The target is the putative N-acetyltransferase YafP from Labrenzia sp. THAF82.

Target sequence: MTKVDDLEPMTAYWRERFGKDCVWVAEIDAHIVGFCVREEDNIGALYVARDARRLGVGKKLRDLAKENREWITVWAYELNTRARKFYRREGLVEVSRETEHYEDGVSLVDIEHRWIRPSSR

Starting minibinder: DLEREMRAAEAMVFLTAEELGMEVRSPEDVRELVREVRRRPGSLTFFDEDGEPVPPDLDPNRPPSSRTFRAFLGALAGAVAFLLYYFGADFFR

This is the structural model for those sequences.
């Protein structure tokens, strides 16, 4: 009883997010091979099982997360030059920066990259 | 519906465990999974539109982004709570 009550806030959080079409699952031959979680407009998680990579699963999941959105956002640290190059190649633009401070004295700049749905023309 | 929610939570928990080389068969295993994610957040991989890994060339003991990591960790914890609340520990067998 008490343990279930301790779980209720997190369960409600999960159900609210699922009800807003924020979670997608990919299956191949009834095997779950990937998932994507979007928090509002932010991609929070995208994973593809190791034996299913390079099959376009990641792209399909990301495209589903873009549906009916005017924009989505993805964050990468400034120093992660490979991720930033990838996001720029995919048409995402830098829109903001935020500095994170760690207890060991390290500070990292986190950069918000945004995909914006192209105007119809 | 509850079945679709269960499948999504199951996917998140068990694929995360597989990525880290862990099995989840009990609530204790779930606590260990969450602890391991916190310990090596850089071990989690994002994928591009072609399904190729986006290289995590930063310190593996730090997340690829604090915003991404917090969002993922919250969703993972929620998925675990959902499975335990509605289906109990037997779900993890």
């Amino acid at each position: 009883m008490t343990k279930v009550d301790d779980l209720e806030p997190m369960t409600a959080y999960w159900r609210e997010r699922f009800g807003k079409d924020c979670v997608w699952v990919a299956e191949i031959d009834a095997h779950i091979v990937g998932f994507c979680v979007r928090e509002e407009d932010n991609i929070g998680a995208l994973y593809v099982a190791r034996d299913a990579r390079r099959l376009g699963v990641g792209k399909k999941l990301r495209d589903l997360a873009k549906e009916n959105r005017e924009w989505i956002t993805v964050w990468a640290y400034e120093l992660n030059t490979r991720a930033r190059k990838f996001y720029r190649r995919e048409g995402l633009v830098e829109v903001s920066r935020e500095t994170e401070h760690y207890e060991d004295g390290v500070s990292l700049v986190d950069i918000e990259h945004r995909w914006i749905r192209p105007s119809s023309r | 519906d509850l079945e679709r929610e269960m499948r999504a939570a199951e996917a998140m928990v068990f694929l995360t465990a597989e990525e880290l080389g862990m099995e989840v068969r009990s609530p204790e295993d779930v606590r260990e999974l969450v602890r391991e994610v916190r310990r090596r957040p850089g071990s989690l991989t994002f994928f591009d539109e072609d399904g190729e890994p986006v290289p995590p060339d930063l310190d593996p003991n730090r997340p690829p982004s604090s915003r991404t990591f917090r969002a993922f960790l919250g969703a993972l914890a929620g998925a675990v709570a959902f499975l335990l609340y509605y289906f109990g520990a037997d779900f993890f067998r």

All structures and binding outcomes here were computed, and none was measured experimentally.

The first step was F46→W, at a binder loop residue that rested against the target's A45. The variant was predicted to bind worse, so the starting design remained the baseline. It could not be placed reliably on the target; perhaps the larger indole ring lacked room.

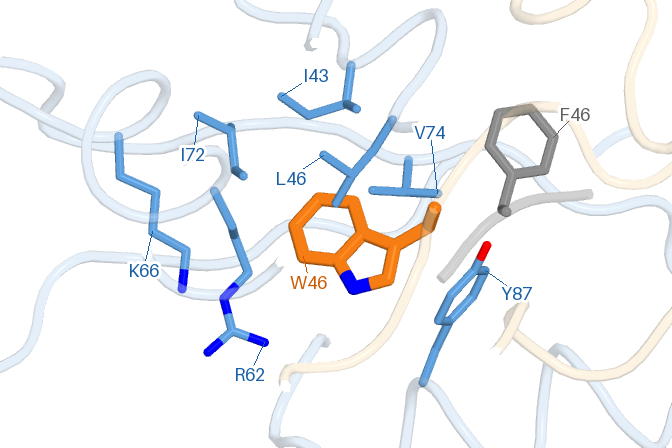
F46→W is shown with the old side chain in gray, the new one in orange, and target residues including I43, L46 and Y87 in blue. Only one of the repeated predictions is pictured each time, with dashes for its possible hydrogen bonds; the text follows the consensus of the predictions, so the two can differ.

Next came R4→E/T16→A/E19→D, all in the binder's first helix. R4 grazed target F18, T16 grazed target F35, and E19 formed salt bridges with target R50 and R53. Predicted affinity was far lower, and the changes were dropped. No dependable pose emerged. Aspartate is one carbon shorter than glutamate and may have fallen short of the arginines, though the other two changes could also be responsible.

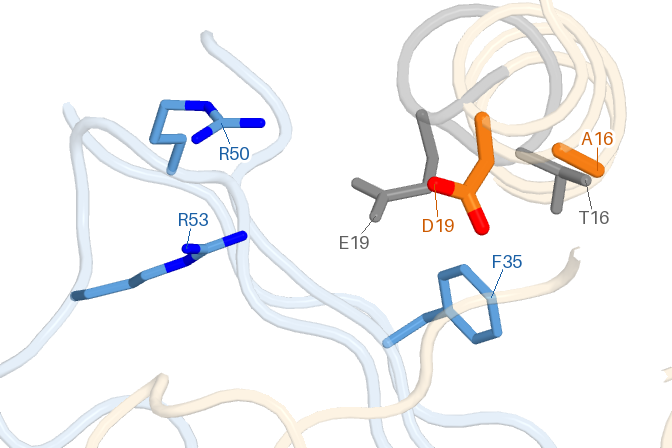
E19→D and T16→A are shown with target F35, R50 and R53.

Step three was L58→M/P63→K/S66→N. Binder L58 lay against target Y77, L79 and N80, and P63 brushed target Y77 and Y102. S66, in the third helix, hydrogen-bonded to target E100 and, through its backbone, to Y77. The combination came out behind in the prediction. Its placement was too uncertain for contacts to explain why.

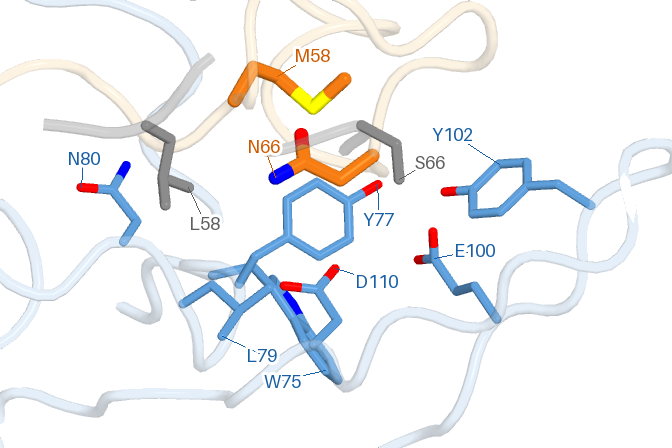
S66→N and L58→M appear beside target Y77, L79, N80 and E100.

T68→N changed a third-helix residue that sat against target G44. It was predicted to boost binding and became the baseline. N68 kept the G44 contact, added packing against target W75 and hydrogen-bonded to that residue's backbone. Asparagine's amide reaches farther than threonine's hydroxyl, which probably let it pair with the target strand. This apparently outweighed losses elsewhere, including the salt bridge from binder E5 to target R15.

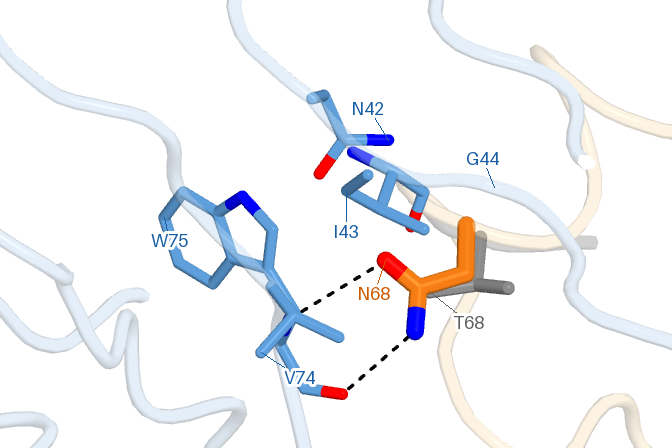
T68→N is shown among target N42, G44, V74 and W75.

In E10→A/P55→Y/G74→A, binder E10 had leaned on target I32, and G74 had just reached target D21. The loop residue P55 had touched target R82 and A83, with a backbone hydrogen bond to N80. Predicted affinity was about the same, and the baseline stood. A10 had no steady partner and Y55 only skimmed N80, while A74 met target Y13. Gains and losses may have cancelled.

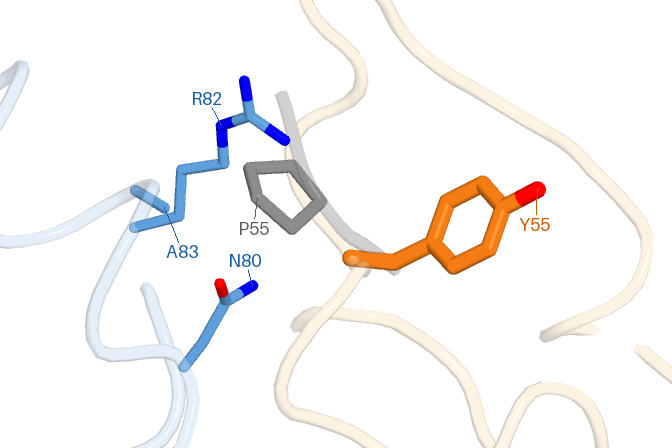
P55→Y appears with target N80, R82 and A83.

The sixth step was R7→V/F47→G/R67→Y. Binder R7 had a salt bridge to target E27 and contacts with A30 and I32. Binder F47 lay against target Y47 and R53, its backbone bonded to that of L46, while binder R67 touched target W75 and paired with E98. The variant came out level in the prediction and was not kept. V7 met target M10 and I32, G47 retained the backbone bond, and Y67 still touched W75 while hydrogen-bonding to E98. These substitute contacts may have offset the lost salt bridges and phenyl ring.

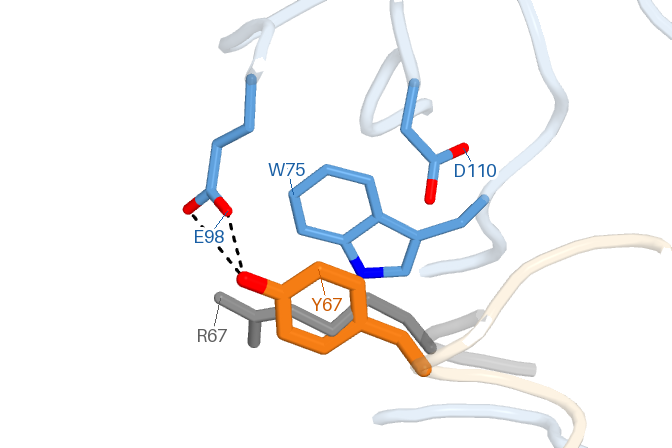
R67→Y is shown with target W75, E98 and D110.

D50→N/P63→A/F72→Y followed. Binder D50 sat near the like-charged target E90, P63 brushed target Y77 and Y102, and F72 pressed from the third helix onto target F35 and A45. The set was computed to be strongly unfavorable. N50 and A63 made only faint contacts, Y72 kept both partners, and binder N68 lost its packing on target W75. A hydroxyl may be costly on the nonpolar F35 patch, but the contacts do not clearly account for so large a drop.

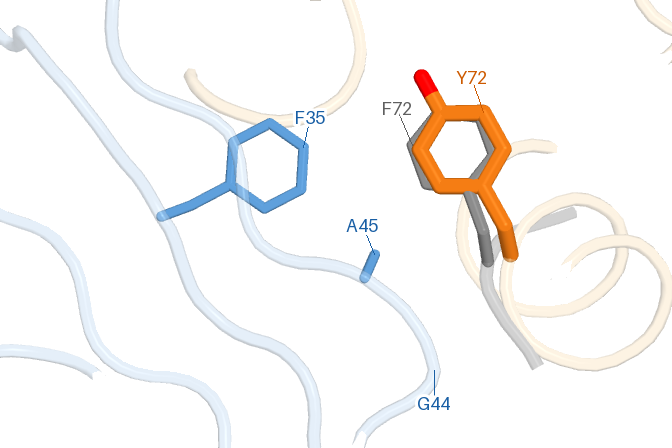
F72→Y appears against target F35, G44 and A45.

Step eight was P56→A/D57→E/N68→S. Binder P56 and D57 lightly touched target N80, D57 also reaching Y77, while N68 held target G44 and W75. The design was predicted to bind worse than the baseline. A56 and E57 made little or no contact, and S68 kept only G44. Serine, like the original threonine, was probably too short to bond with the W75 backbone.

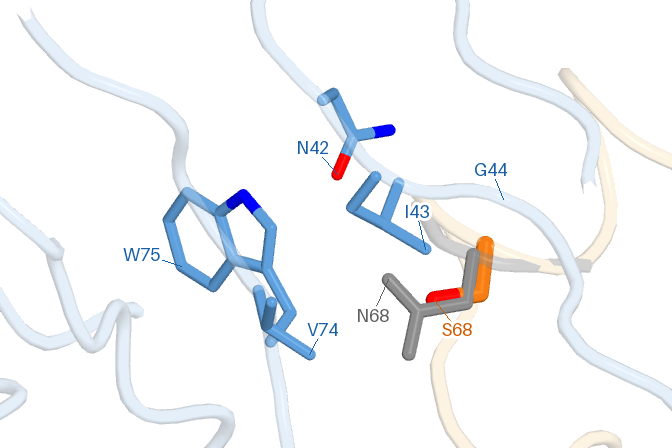
N68→S is shown near target N42, G44 and W75.

With M12→Y/E49→D/E52→D, the changes spanned helix and loop. Binder M12 had nestled against target V23, F35 and V37. Binder E49 had lain along target G58 and K59, pairing with R62 though close to E90, and binder E52 had paired with target R54. Predicted affinity was lower. Y12 kept methionine's partners and added target W14, but neither aspartate formed a salt bridge, D49 making a backbone hydrogen bond to R54 instead. Shortening the acids plausibly cost more than the ring returned.

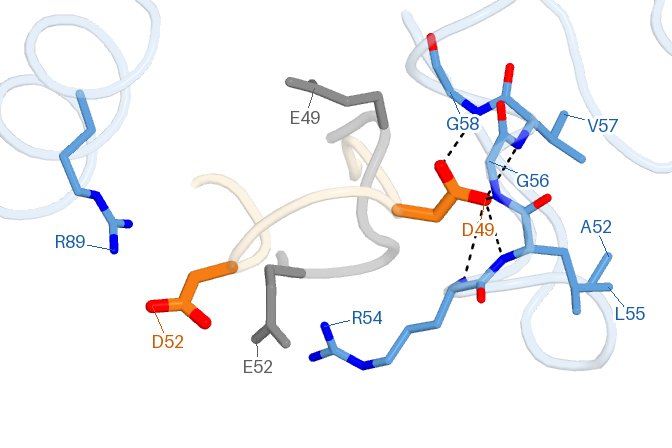
E49→D and E52→D appear with target R54, G58 and R89.

The tenth step was L15→R/V54→A/P56→A. Binder L15 covered target I32, G34, F35 and Y47, whereas V54 only grazed target A83, F86 and Y87, and P56 grazed target N80. These changes were predicted to diminish binding. R15 on the binder retained just F35 and Y47, and neither alanine held a steady contact. A charged side chain probably suited that largely hydrophobic surface less well than leucine.

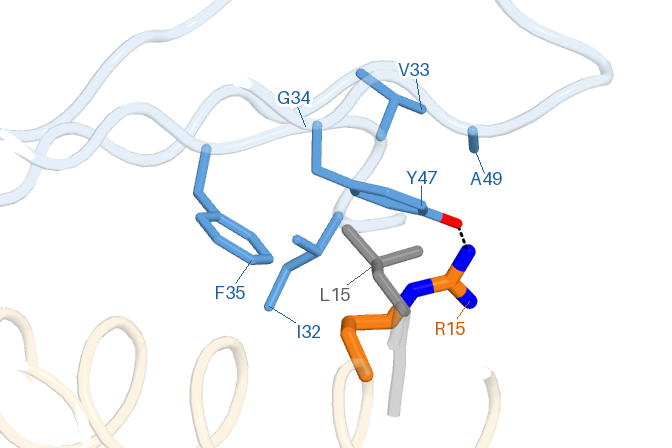
L15→R is shown over target I32, G34, F35 and Y47.

V54→I/P55→E/F72→D altered the binder's light contact near target F86, its proline beside target N80, R82 and A83, and its ring on target F35 and A45. The variant came out far behind in the prediction. No trustworthy pose was found. Putting a carboxylate on a nonpolar patch is a likely cause, although losing proline's rigidity may have contributed.

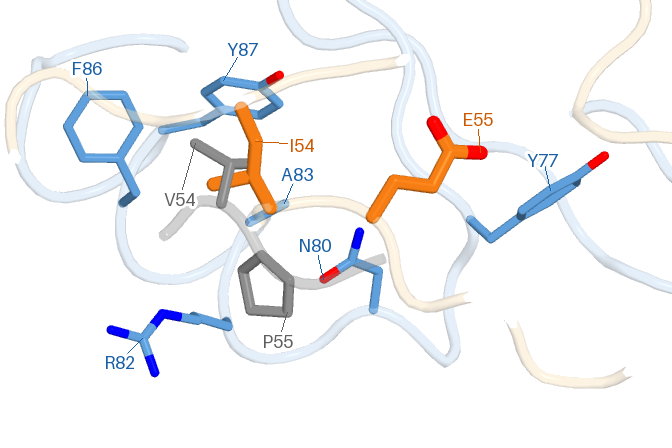
V54→I and P55→E appear near target N80, R82, A83 and F86.

Then came A11→F/F46→S/R67→E. Binder A11 fitted against target V25 and I32, F46 against target A45 and L46, and R67 against target W75 while pairing with E98. Predicted binding was much worse, leaving the T68→N design as the baseline. The binder's position could not be resolved. Crowding at position 11, lost hydrophobic contact at 46 and repulsion from E98 are all plausible, but cannot be separated.

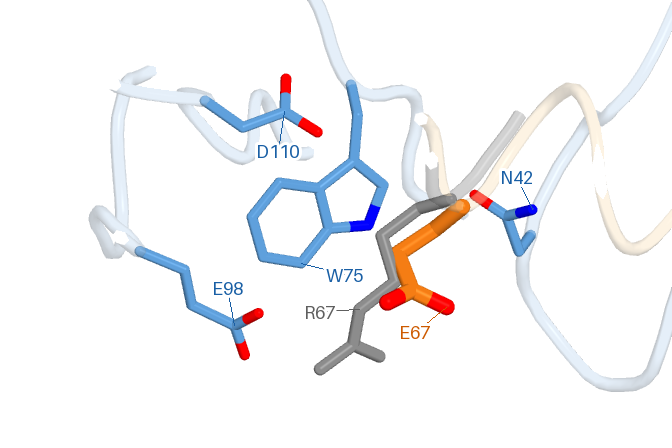
R67→E is shown with target W75, E98 and D110.

Step thirteen was M12→I/F47→W/D50→W. Binder M12 touched target V23, F35 and V37, F47 touched target L46, Y47 and R53, and D50 lay near the negative charge of target E90. The design was predicted to bind better, and all three changes were carried forward. The pose shifted, with W50 settling against target L46, R62, F86 and Y87. I12 added target W14, while W47 made only glancing contacts. Trading a repelled acid for a broad aromatic surface is an attractive explanation, though that change was never tested alone.

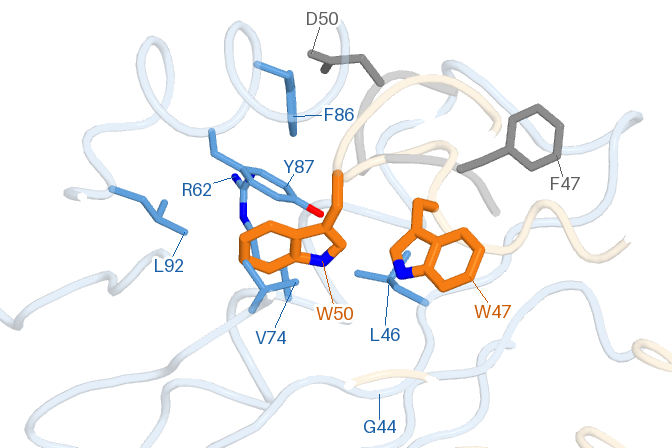
F47→W and D50→W appear among target L46, R62, F86 and Y87.

On this baseline, R4→W/R62→F/A81→W was tried. Binder R4 had no steady partner, and binder R62 touched target Y102 and V106 while pairing with D104. Binder A81 met target L7, M10 and T11. Predicted affinity was essentially unchanged, so the baseline stayed. W4 found target G19 and K20, F62 moved to target Y77, L79 and L108, and W81 kept only M10. The new packing may merely have repaid what was lost, including contacts from binder A8 and A9 to target W14.

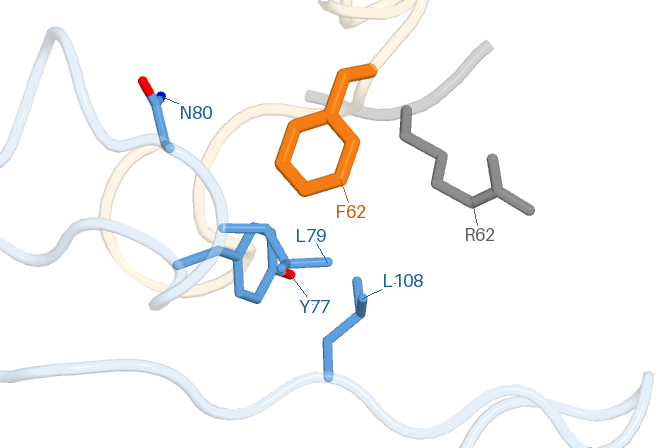
R62→F is shown with target Y77, L79 and L108, the old binder laid onto the new pose.

In A11→P/W47→F/E49→D, binder A11 had rested on target V25 and I32, W47 had skimmed target G44, L46 and Y87, and E49 had touched target G58. The combination was computed to be highly unfavorable. It yielded no reliable pose. Proline lacks the backbone hydrogen that a helix needs, so disruption of the first helix is a reasonable suspect.

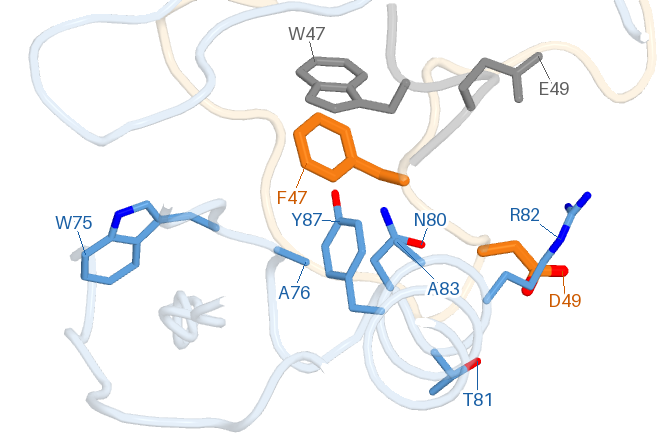
W47→F and E49→D appear with target W75, N80, R82 and Y87, the variant laid onto the earlier design's pose.

The sixteenth step was L15→Y/F72→T/A77→Y. Binder L15 covered target I32, G34, F35 and Y47, F72 lay on target F35 and A45, and A77 just reached target M10. The variant was predicted to bind far worse. Y15 met target I32, Y47 and A49, hydrogen-bonding to the I32 backbone, while T72 bonded to the backbone of target G44 and binder Y77 remained peripheral. Neither position 15 nor 72 now covered F35, suggesting that the new hydrogen bonds were poor compensation for hydrophobic packing.

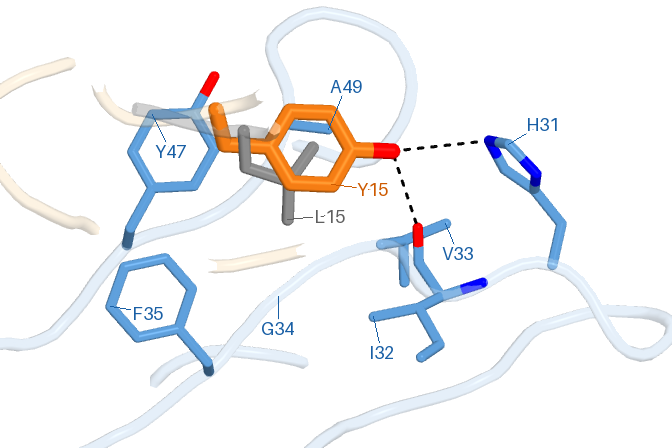
L15→Y is shown beside target I32, F35, Y47 and A49.

E49→Y/P64→E/Y85→F came next. Binder E49 touched target G58, P64 brushed target Y77, and Y85 rested on target V4. This set fell behind in the prediction. The pose shifted, and Y49 spread over target L46, G58, K59 and R62, but E64 and F85 had no lasting contacts, and binder I12 lost target V37. Local gains in the loop may have come at the expense of the helices' fit.

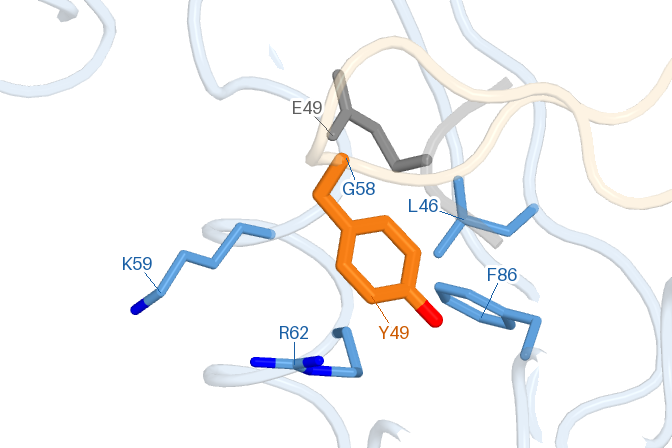
E49→Y appears with target L46, G58, K59 and R62, the old binder laid onto the new pose.

Step eighteen was F46→L/W47→F/A71→V. Binder F46 touched target F35, A45 and Y47 and shared a backbone hydrogen bond with target L46. W47 was only loosely engaged, and A71 sat against target E39. Predicted affinity was higher, and the changes were kept. Binder L46 preserved the A45 contact and backbone bond, F47 settled onto target I43, G44, A45 and V74, and V71 added target N42 and G44. The smaller ring probably fitted better while valine filled spare space. W47→F had also appeared in an unfavorable set, which shows how little a grouped result says about any one member.

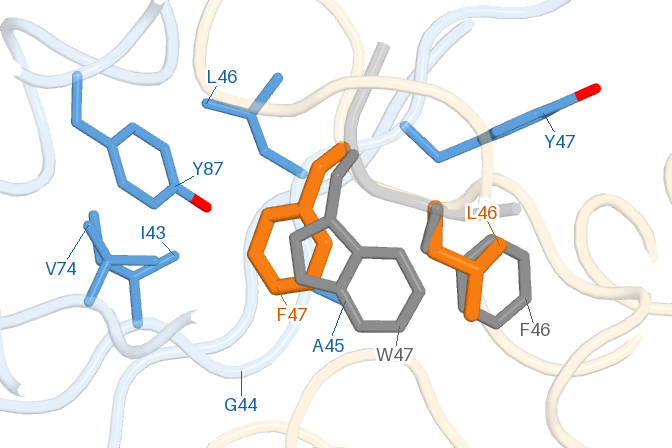
W47→F and F46→L are shown with target I43, G44, A45, L46 and V74.

That design was the best overall and was predicted to bind far better than the start. It carried M12→I/F46→L/D50→W/T68→N/A71→V, with position 47 back at its original phenylalanine.

Final sequence: DLEREMRAAEAIVFLTAEELGMEVRSPEDVRELVREVRRRPGSLTLFDEWGEPVPPDLDPNRPPSSRNFRVFLGALAGAVAFLLYYFGADFFR

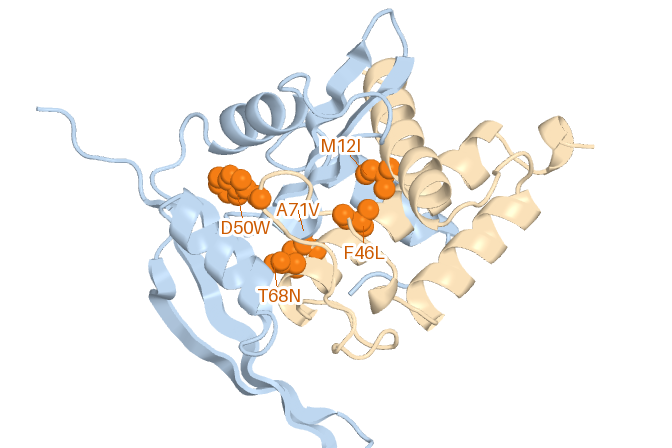
The whole final complex is shown with the target in pale blue, the binder in pale orange, and side chains that differ from the start as orange spheres.

The predictions favor a binder that covers the target's hydrophobic surface around V23, I32, F35, V37 and A45 with nonpolar side chains: a small alanine at 11, isoleucine at 12, leucine at 15 and phenylalanine at 72. In the binder's loop they favor leucine at 46, phenylalanine at 47 and tryptophan at 50, the last facing target R62 and F86. In the third helix they favor valine at 71 and asparagine at 68, which bonds to the backbone of target W75 and was the only gain isolated by a single change. Around these, the best design kept binder E19 paired with target R50 and binder R67 with target E98, although tyrosine at 67 appeared tolerable.

The predictions argue against tryptophan at binder position 46. With less certainty, because the changes came in groups, they also discourage proline or bulk at 11, charged or hydroxyl-bearing side chains at 15 and 72, shortened acids at 19, 49 and 52, an acid at 67, and serine at 46 or 68.